The target was an acylphosphatase from an unclassified Candidatus Omnitrophota bacterium: MISRIHLFYSGYVQGVGFRFTAERIALSLGLKGWVKNLRDGRVEVVAEGEKGLLEDFMQQIQKSFLGRYIRDVEVAWEEATGEFESFEIGF

The starting binder was a nanobody, numbered sequentially along its chain: QVQLVESGGGLVQAGDSLRLSCAASGRTSSLYLMGWFRQAPGKERERVASINLFRGRTDYADSVKGRFTISRDNAKRTLYLQMNTLKPEDTAVYYCAADDEQDIRYWGQGTQVTVSS

A model of the two together, with the target as the first chain:
């Protein structure tokens, strides 16, 4: 069974390699979805996969060098759609 | 350390096609994402299309999907935007953009596209 998370990271999270790092971690865990920068300065992630791997994704982001730049994260669990074929970076 | 130079803009009539080019130079090996943005007078700059340089995946704004095609030529380090079935609402300055592995964004100077009815 796959799950879906919808994440919003706040802080000094843009311009620090967040999207590149998130893609690398997501691919290593076999997750699908995307990451992009928002105009308000946040980074948005949608990811689908096994729940434990999604939890690992969030933990690996926090344990990485990115953790010092993150002030807050909003986490929403959503119904998985299975719509993604890969994990992508967007603008 | 990355320079982007757009070309191919101009004045055309509704229904016409244009092809924009963006030549990338400098330290381009660390780029992972490229794309096109546009800005109409009095409006915010909006994303038009993007391409992931490693995986080749493309994405488009809904307003251009099916009419515009982004592509690239790795040998020349050139990004293209093929714009078909142009409409007056496509009138804008079009900007090439690129992001590197540190998420530094580089912009071109822009090229004007004007579509008259």
């Amino acid at each position: 069974m796959i799950s879906r998370i919808h994440l919003f990271y706040s802080g000094y999270v843009q311009g620090v390699g967040f999207r590149f790092t998130a893609e690398r971690i997501a691919l290593s865990l076999g997750l699908k979805g995307w990451v992009k920068n928002l105009r308000d300065g946040r980074v948005e992630v949608v990811a689908e996969g096994e729940k434990g791997l999604l939890e690992d994704f969030m933990q690996q982001i926090q344990k990485s060098f990115l953790g010092r730049y993150i002030r807050d994260v909003e986490v929403a669990w959503e119904e998985a759609t299975g719509e993604f074929e890969s994990f992508e970076i967007g603008f | 350390q990355v320079q982007l130079v757009e070309s191919g803009g101009g004045l055309v009539q509704a229904g016409d096609s244009l092809r924009l080019s963006c030549a990338a130079s400098g330290r381009t090996s660390s780029l992972y994402l490229m794309g096109w943005f546009r800005q109409a007078p009095g409006k915010e700059r909006e994303r038009v299309a993007s391409i992931n340089l490693f995986r080749g995946r493309t994405d488009y704004a809904d307003s251009v999907k099916g009419r515009f095609t982004i592509s690239r030529d790795n040998a020349k380090r050139t990004l293209y935007l093929q714009m078909n079935t142009l409409k007056p609402e496509d009138t804008a300055v079009y900007y090439c953009a690129a992001d590197d592995e540190q998420d530094i964004r580089y912009w071109g100077q822009g090229t004007q596209v004007t579509v008259s009815s």

The target site comprised a loop from Gln14 to Gly17, a helix bearing Arg19, Phe20, Glu23 and Leu27, nearby Asn37, and a tail from Glu85 to Phe91. The binder's CDR3 met the loop and Arg19, CDR2 arginines paired with the target's glutamates, and CDR and framework residues surrounded the target's Phe91. All structures and binding effects described here came from computation, not measurement.

The mutant with Asn52→Tyr in CDR2 and Glu101→Phe in CDR3 was predicted to bind far less avidly than the starting design. Asn52 had grazed target Glu23 and Glu88, and Glu101 had rested on target Phe20. The mutant could not be placed reliably, leaving the cause unclear.

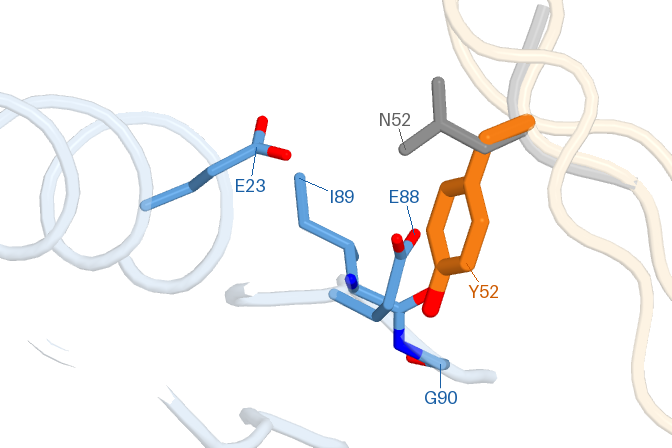
Asn52→Tyr, laid onto the earlier pose near target Glu23, Glu88 and Ile89, with the old side chain gray, the new orange and target residues blue. Only one of the repeated predictions is pictured each time, with dashes for its possible hydrogen bonds; the text follows the consensus of the predictions, so the two can differ.

Introducing Leu33→Phe and Met34→Thr in CDR1, with Glu101→Phe and Asp103→Asn in CDR3, sharply lowered predicted affinity. No dependable complex emerged. Asp103 had formed a salt bridge with target Arg19 and hydrogen bonds to the backbone from Gly17 to Arg19, so removing its charge was one plausible cause.

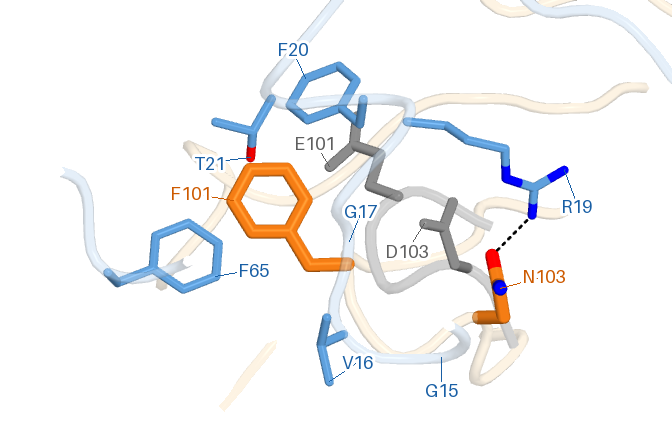
Asp103→Asn and Glu101→Phe near target Gly17, Arg19 and Phe20.

The changes Leu31→Ile in CDR1 and Glu101→Phe spared predicted affinity and were not retained. Position 31 stayed off the interface, while Phe101 lay against target Phe20 as the glutamate had. Phenylalanine was thus tolerated here, and was unlikely to explain the earlier losses alone.

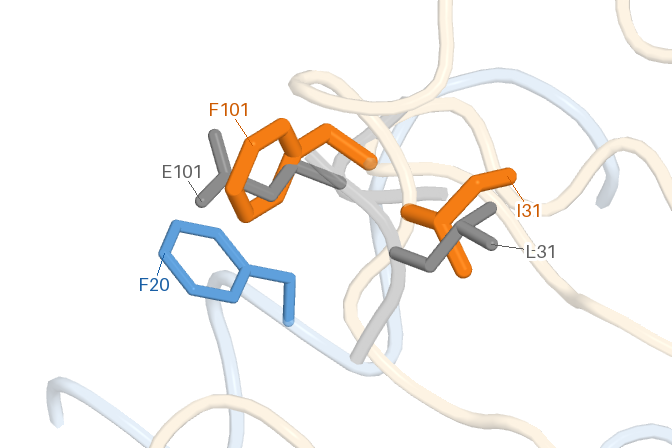
Glu101→Phe and Leu31→Ile, with target Phe20.

Following Tyr32→Ser, Gly35→Ala, Arg55→Phe and Asp103→Glu, the modelled complex was much less stable, and its geometry uncertain. Tyr32 had covered target Phe20 and Ile89, and Arg55 had paired with target Glu23 and Glu88. Serine offers little surface, phenylalanine has no charge, and glutamate reaches farther than aspartate; any might have contributed.

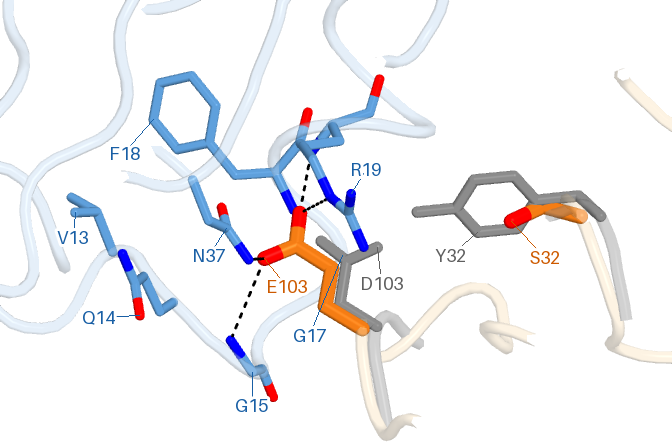
Asp103→Glu and Tyr32→Ser near target Gly17, Phe18 and Arg19.

The mutant combining Asn52→Val, Arg57→Lys, Asp99→Glu and Arg105→Lys was expected to bind less avidly than the starting design, and had no settled orientation. Arg57 had bridged to target Glu85 and Glu88, and Asp99 to target Arg19. Every charge was conserved, suggesting that shape and reach also mattered.

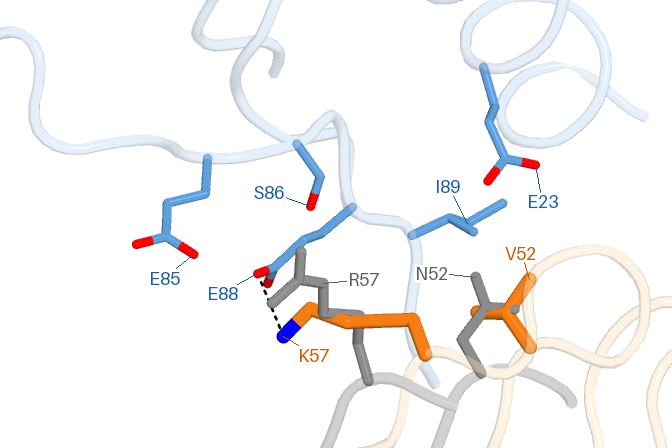
Arg57→Lys and Asn52→Val near target Glu23, Glu85 and Glu88.

Introducing Tyr32→Leu and Asn52→Tyr lowered predicted affinity. Leucine could not reproduce the hydrogen bond from Tyr32 to target Arg19, but without a trustworthy structure neither change could be blamed.

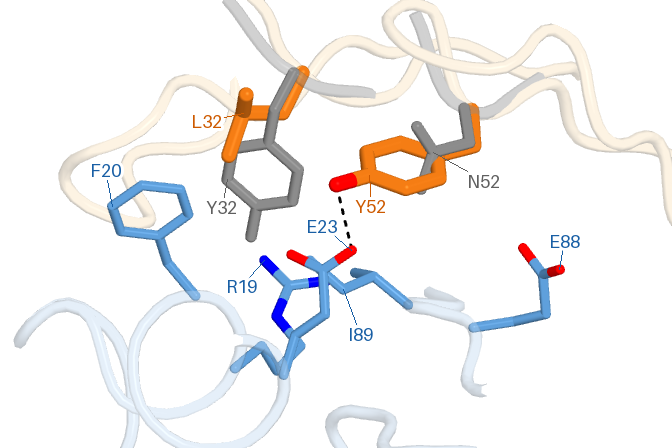
Tyr32→Leu and Asn52→Tyr near target Arg19, Phe20 and Glu23.

Together, Tyr32→Leu and the CDR3 changes Ala97→Trp, Glu101→Phe and Gln102→Phe boosted predicted affinity, giving the best design so far. Leu32 kept contact with target Phe20, and Trp97 set a large ring against target Phe91. Phe101 covered target Gly17 and Phe20, while Phe102 traded a backbone hydrogen bond to Gly17 for contact with Gly15. Asp103 gained hydrogen bonds to target Gly15 and Asn37. Added nonpolar burial probably outweighed the lost salt bridges to target Arg39 and Glu85, although no single change could be credited.

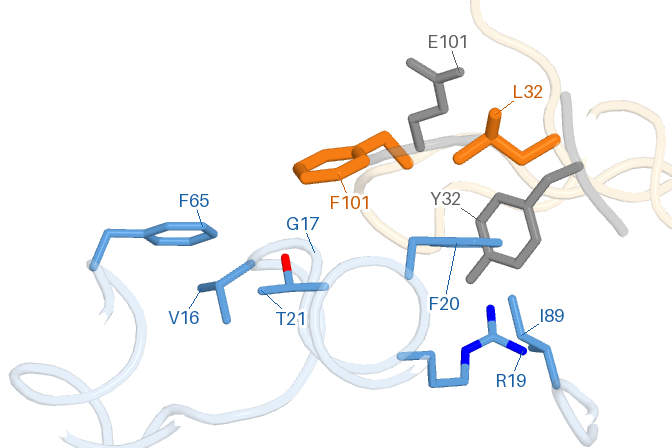
Glu101→Phe and Tyr32→Leu near target Gly17, Phe20 and Ile89.

Following Ser30→Leu, Leu33→Ala and Phe101→Tyr, the predicted complex was far less stable and poorly defined. Ser30 had made no lasting contact, but Leu33 had touched target Phe20 and Ile89. Shortening it may have left a gap, while Tyr101 brought a hydroxyl toward a largely nonpolar patch.

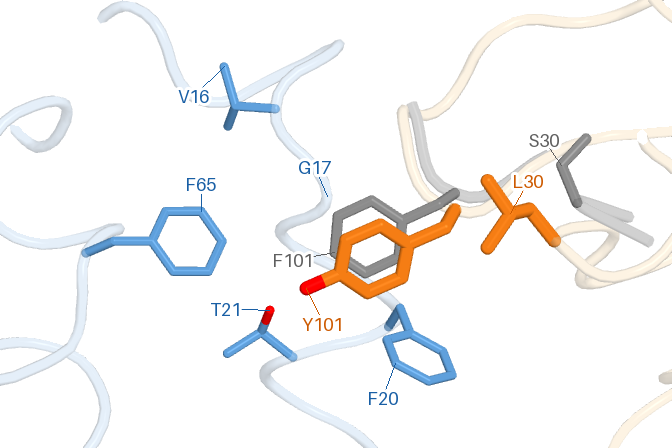
Phe101→Tyr and Ser30→Leu, with target Gly17, Phe20 and Phe65.

The Arg55→Phe, Asp100→Gly and Phe102→Met mutant was predicted to bind much less avidly than the best design so far, with no reliable placement. Arg55 had paired with target Glu23 and donated hydrogen bonds to Ser86 and the Phe87 backbone, roles phenylalanine cannot fill. The ring against target Gly15 was also removed.

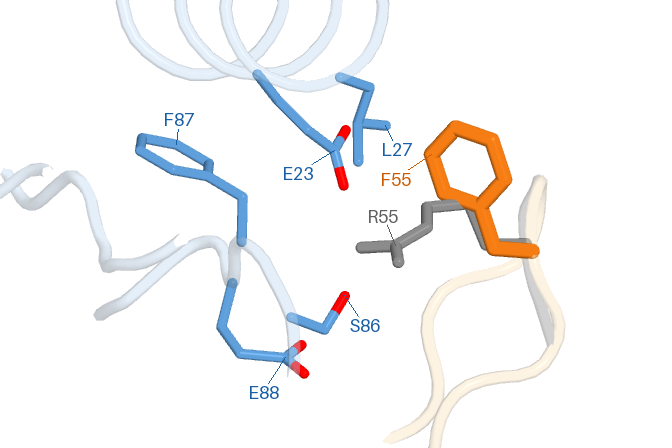
Arg55→Phe, laid onto the earlier pose near target Glu23, Ser86 and Phe87.

Introducing Leu32→Ile, Asn52→Ser, Arg55→Ile and Asp103→Glu greatly lowered computed affinity and left the binding mode unresolved. Asn52 and Arg55 had both engaged target Glu23, while Asp103 had linked target Gly15, Arg19 and Asn37. Disturbing both polar networks was a likely cause.

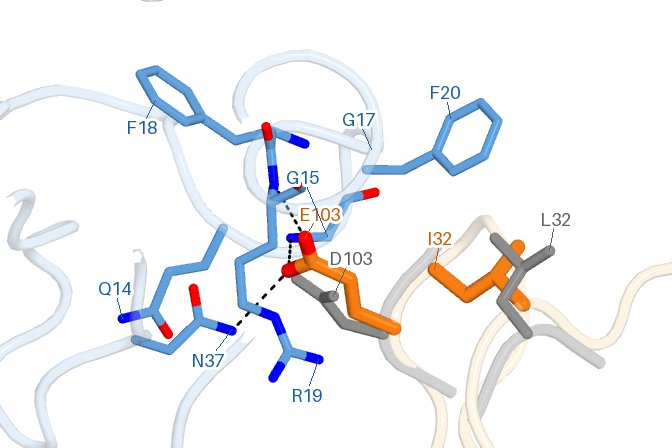
Asp103→Glu and Leu32→Ile near target Gly15, Arg19, Phe20 and Asn37.

The changes Arg57→Met, Phe101→Leu and Phe102→Trp severely compromised predicted affinity. No convincing complex was found, but methionine could not maintain the salt bridge to target Glu88, and both rings over the target's glycine-rich loop had been replaced.

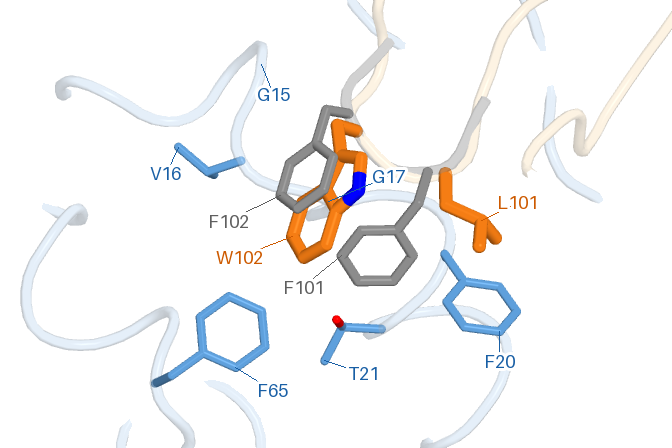
Phe101→Leu and Phe102→Trp near target Gly15, Gly17 and Phe20.

Following Asn52→Tyr, Leu53→Val and Arg105→Gln, the modelled complex was more stable, and all three changes were carried forward. Tyr52 preserved the hydrogen bond to target Glu23, lay against Glu23 and Ile89, and bonded to the Ile89 backbone. Gln105 removed a positive charge beside target Arg19, presumably easing repulsion, while Val53 made no lasting contact. Tyr52 had appeared in weaker mutants, so its value seemed to depend on its companions.

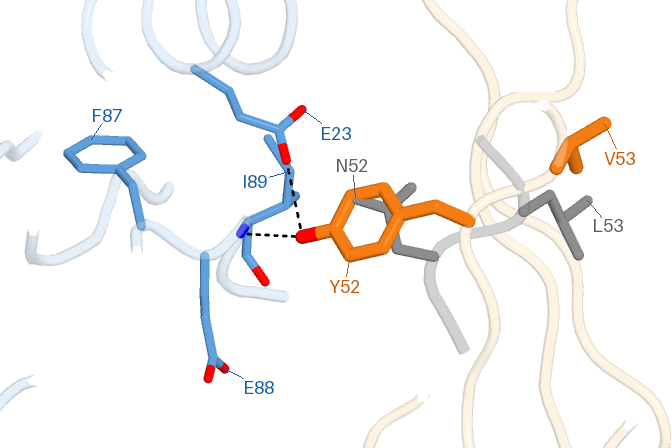
Asn52→Tyr and Leu53→Val near target Glu23, Glu88 and Ile89.

The Leu33→Arg and Trp97→Tyr mutant was expected to bind far less avidly than the best design so far, and its position was uncertain. Leu33 had nestled among target Phe20, Ile89 and Phe91, an unwelcoming place for a charge. Tyrosine also offered Phe91 less surface than tryptophan had.

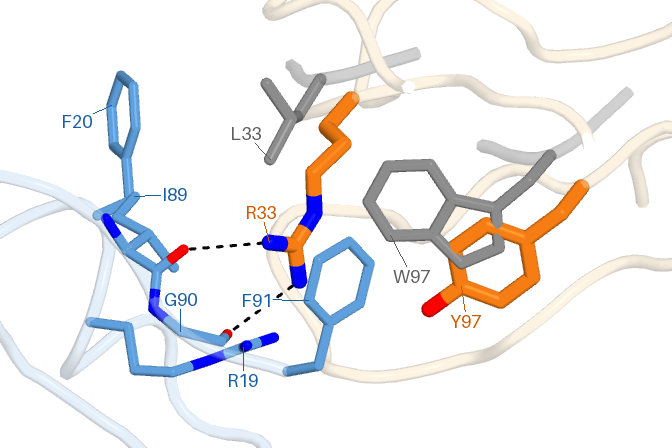
Leu33→Arg and Trp97→Tyr near target Phe20, Ile89 and Phe91.

Introducing Tyr52→Lys and Asp103→Ser steeply lowered predicted affinity, leaving no credible arrangement. Lysine might have paired with target Glu23, but lacked the ring that had covered Ile89. Serine could not replace the salt bridge to target Arg19.

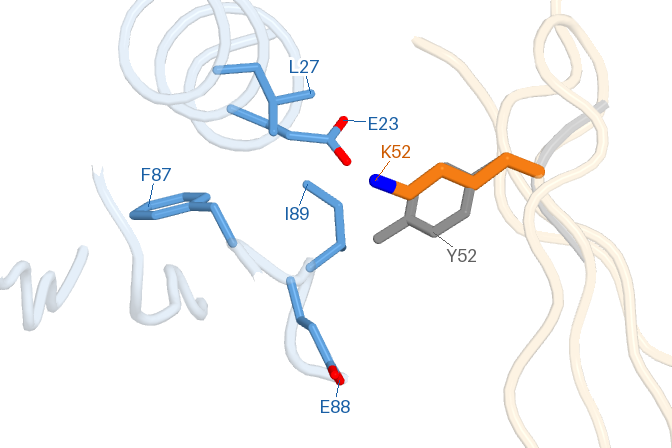
Tyr52→Lys, laid onto the earlier pose near target Glu23, Glu88 and Ile89.

The changes Leu31→Ile and, in CDR3, Ile104→Gly boosted predicted affinity and were retained. Neither position touched the target consistently, before or after, and Phe101 lost a backbone hydrogen bond to target Gly17. The contacts did not explain the gain, though glycine may have let CDR3 settle differently.

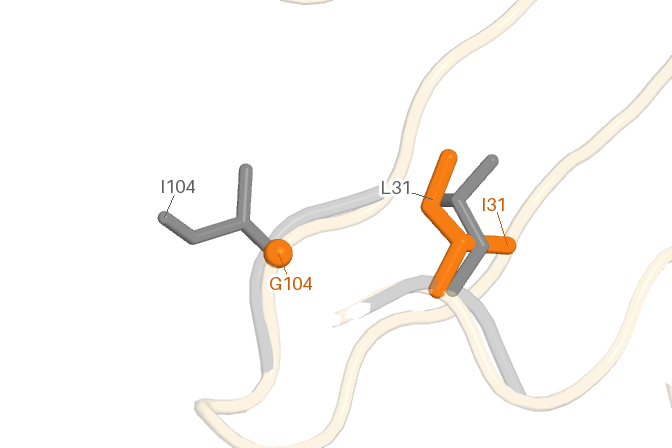
Leu31→Ile and Ile104→Gly, with no target residue close enough to be drawn.

Following Phe54→Arg and Gly56→Asp in CDR2, the computed complex was about equally stable, and the pair was set aside. Leu33 picked up contact with target Phe91, but both changed positions remained clear of the target, probably explaining their tolerance of charge.

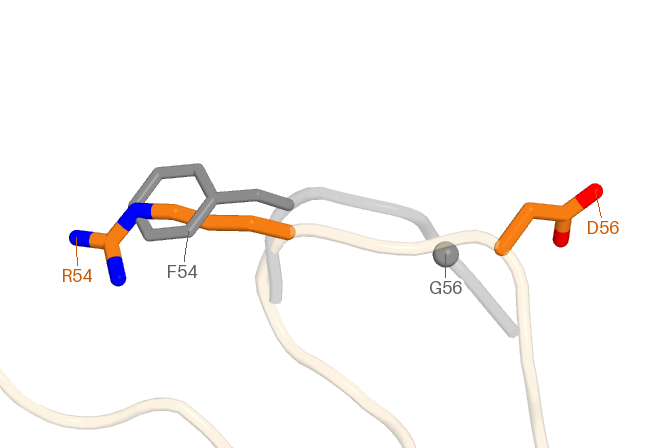
Phe54→Arg and Gly56→Asp, with no target residue within drawing range.

The Leu32→Tyr and Trp97→Ala mutant was predicted to bind much less avidly than the best design so far, and could not be positioned with confidence. Restoring these starting residues removed the leucine beside target Phe20 and the tryptophan against Phe91. At least one had evidently become important to the remodelled interface.

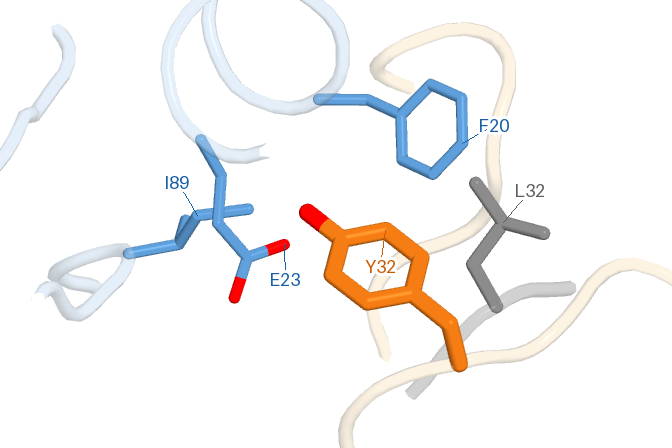
Leu32→Tyr near target Phe20, Glu23 and Ile89.

Introducing Ser30→Leu and Gly56→Asp raised predicted affinity, and both were kept. Neither residue made steady contact. However, neighboring Arg55 regained contact with target Leu27 and hydrogen bonds to Ser86 and the Phe87 backbone, while Arg57 lost its bond to Ser86. The benefit may have been indirect, through loop conformation.

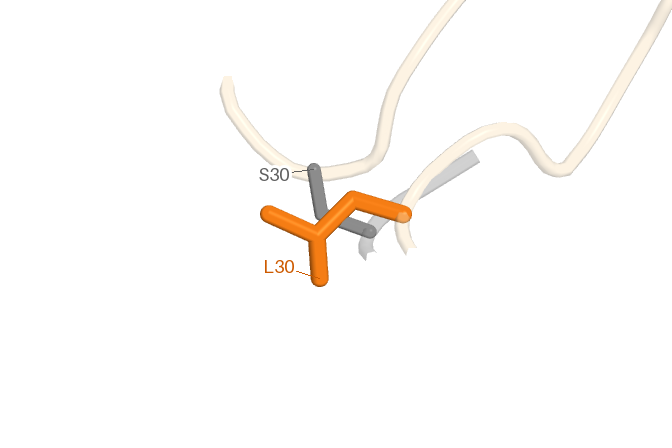
Ser30→Leu, with no target residue near enough to show.

The changes Arg57→Asn and Phe102→Trp compromised predicted affinity. Asn57 lost the salt bridge to target Glu88 and only brushed Ser86, while Trp102 touched target Val16 but no longer Gly15. Arg55 also let go of target Leu27, Ser86 and Phe87, suggesting a wider loosening of CDR2.

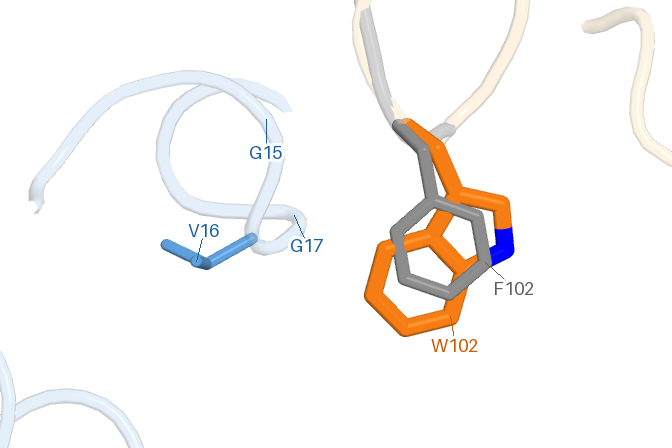
Phe102→Trp near target Gly15, Val16 and Gly17.

The best design overall was the mutant that added Ser30→Leu and Gly56→Asp. It had a confidently modelled interface and was predicted to bind far better than the start: QVQLVESGGGLVQAGDSLRLSCAASGRTSLILLMGWFRQAPGKERERVASIYVFRDRTDYADSVKGRFTISRDNAKRTLYLQMNTLKPEDTAVYYCWADDFFDGQYWGQGTQVTVSS

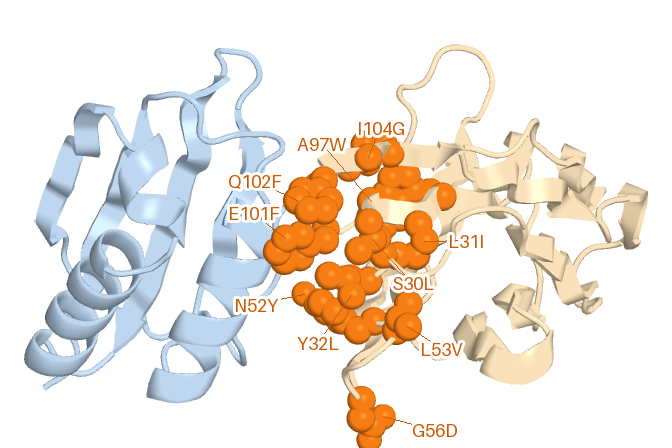
The final complex, with the target pale blue, the binder pale orange, and side chains that differ from the start as orange spheres.

The predictions favored nonpolar coverage of this target, held between polar anchors. The binder's Leu32 and Leu33 covered target Phe20 and Ile89, Trp97 joined framework Phe37 and Arg47 around target Phe91, and phenylalanines at 101 and 102 lay over the glycine-rich loop. Aspartates at 99 and 103 matched target Arg19, with neutral glutamine at 105. On the acidic side, Tyr52 and Arg55 engaged target Glu23 and the tail's backbone, while Arg57 paired with target Glu88.

The predictions disfavored replacing the binder's Leu33, Arg55, Arg57 or Asp103, even conservatively, and shrinking Trp97 or exchanging the CDR3 phenylalanines. Because changes always came in groups, these cautions were inferred from recurring patterns. Binder positions off the interface, such as 30, 31, 56 and 104, offered more room for variation.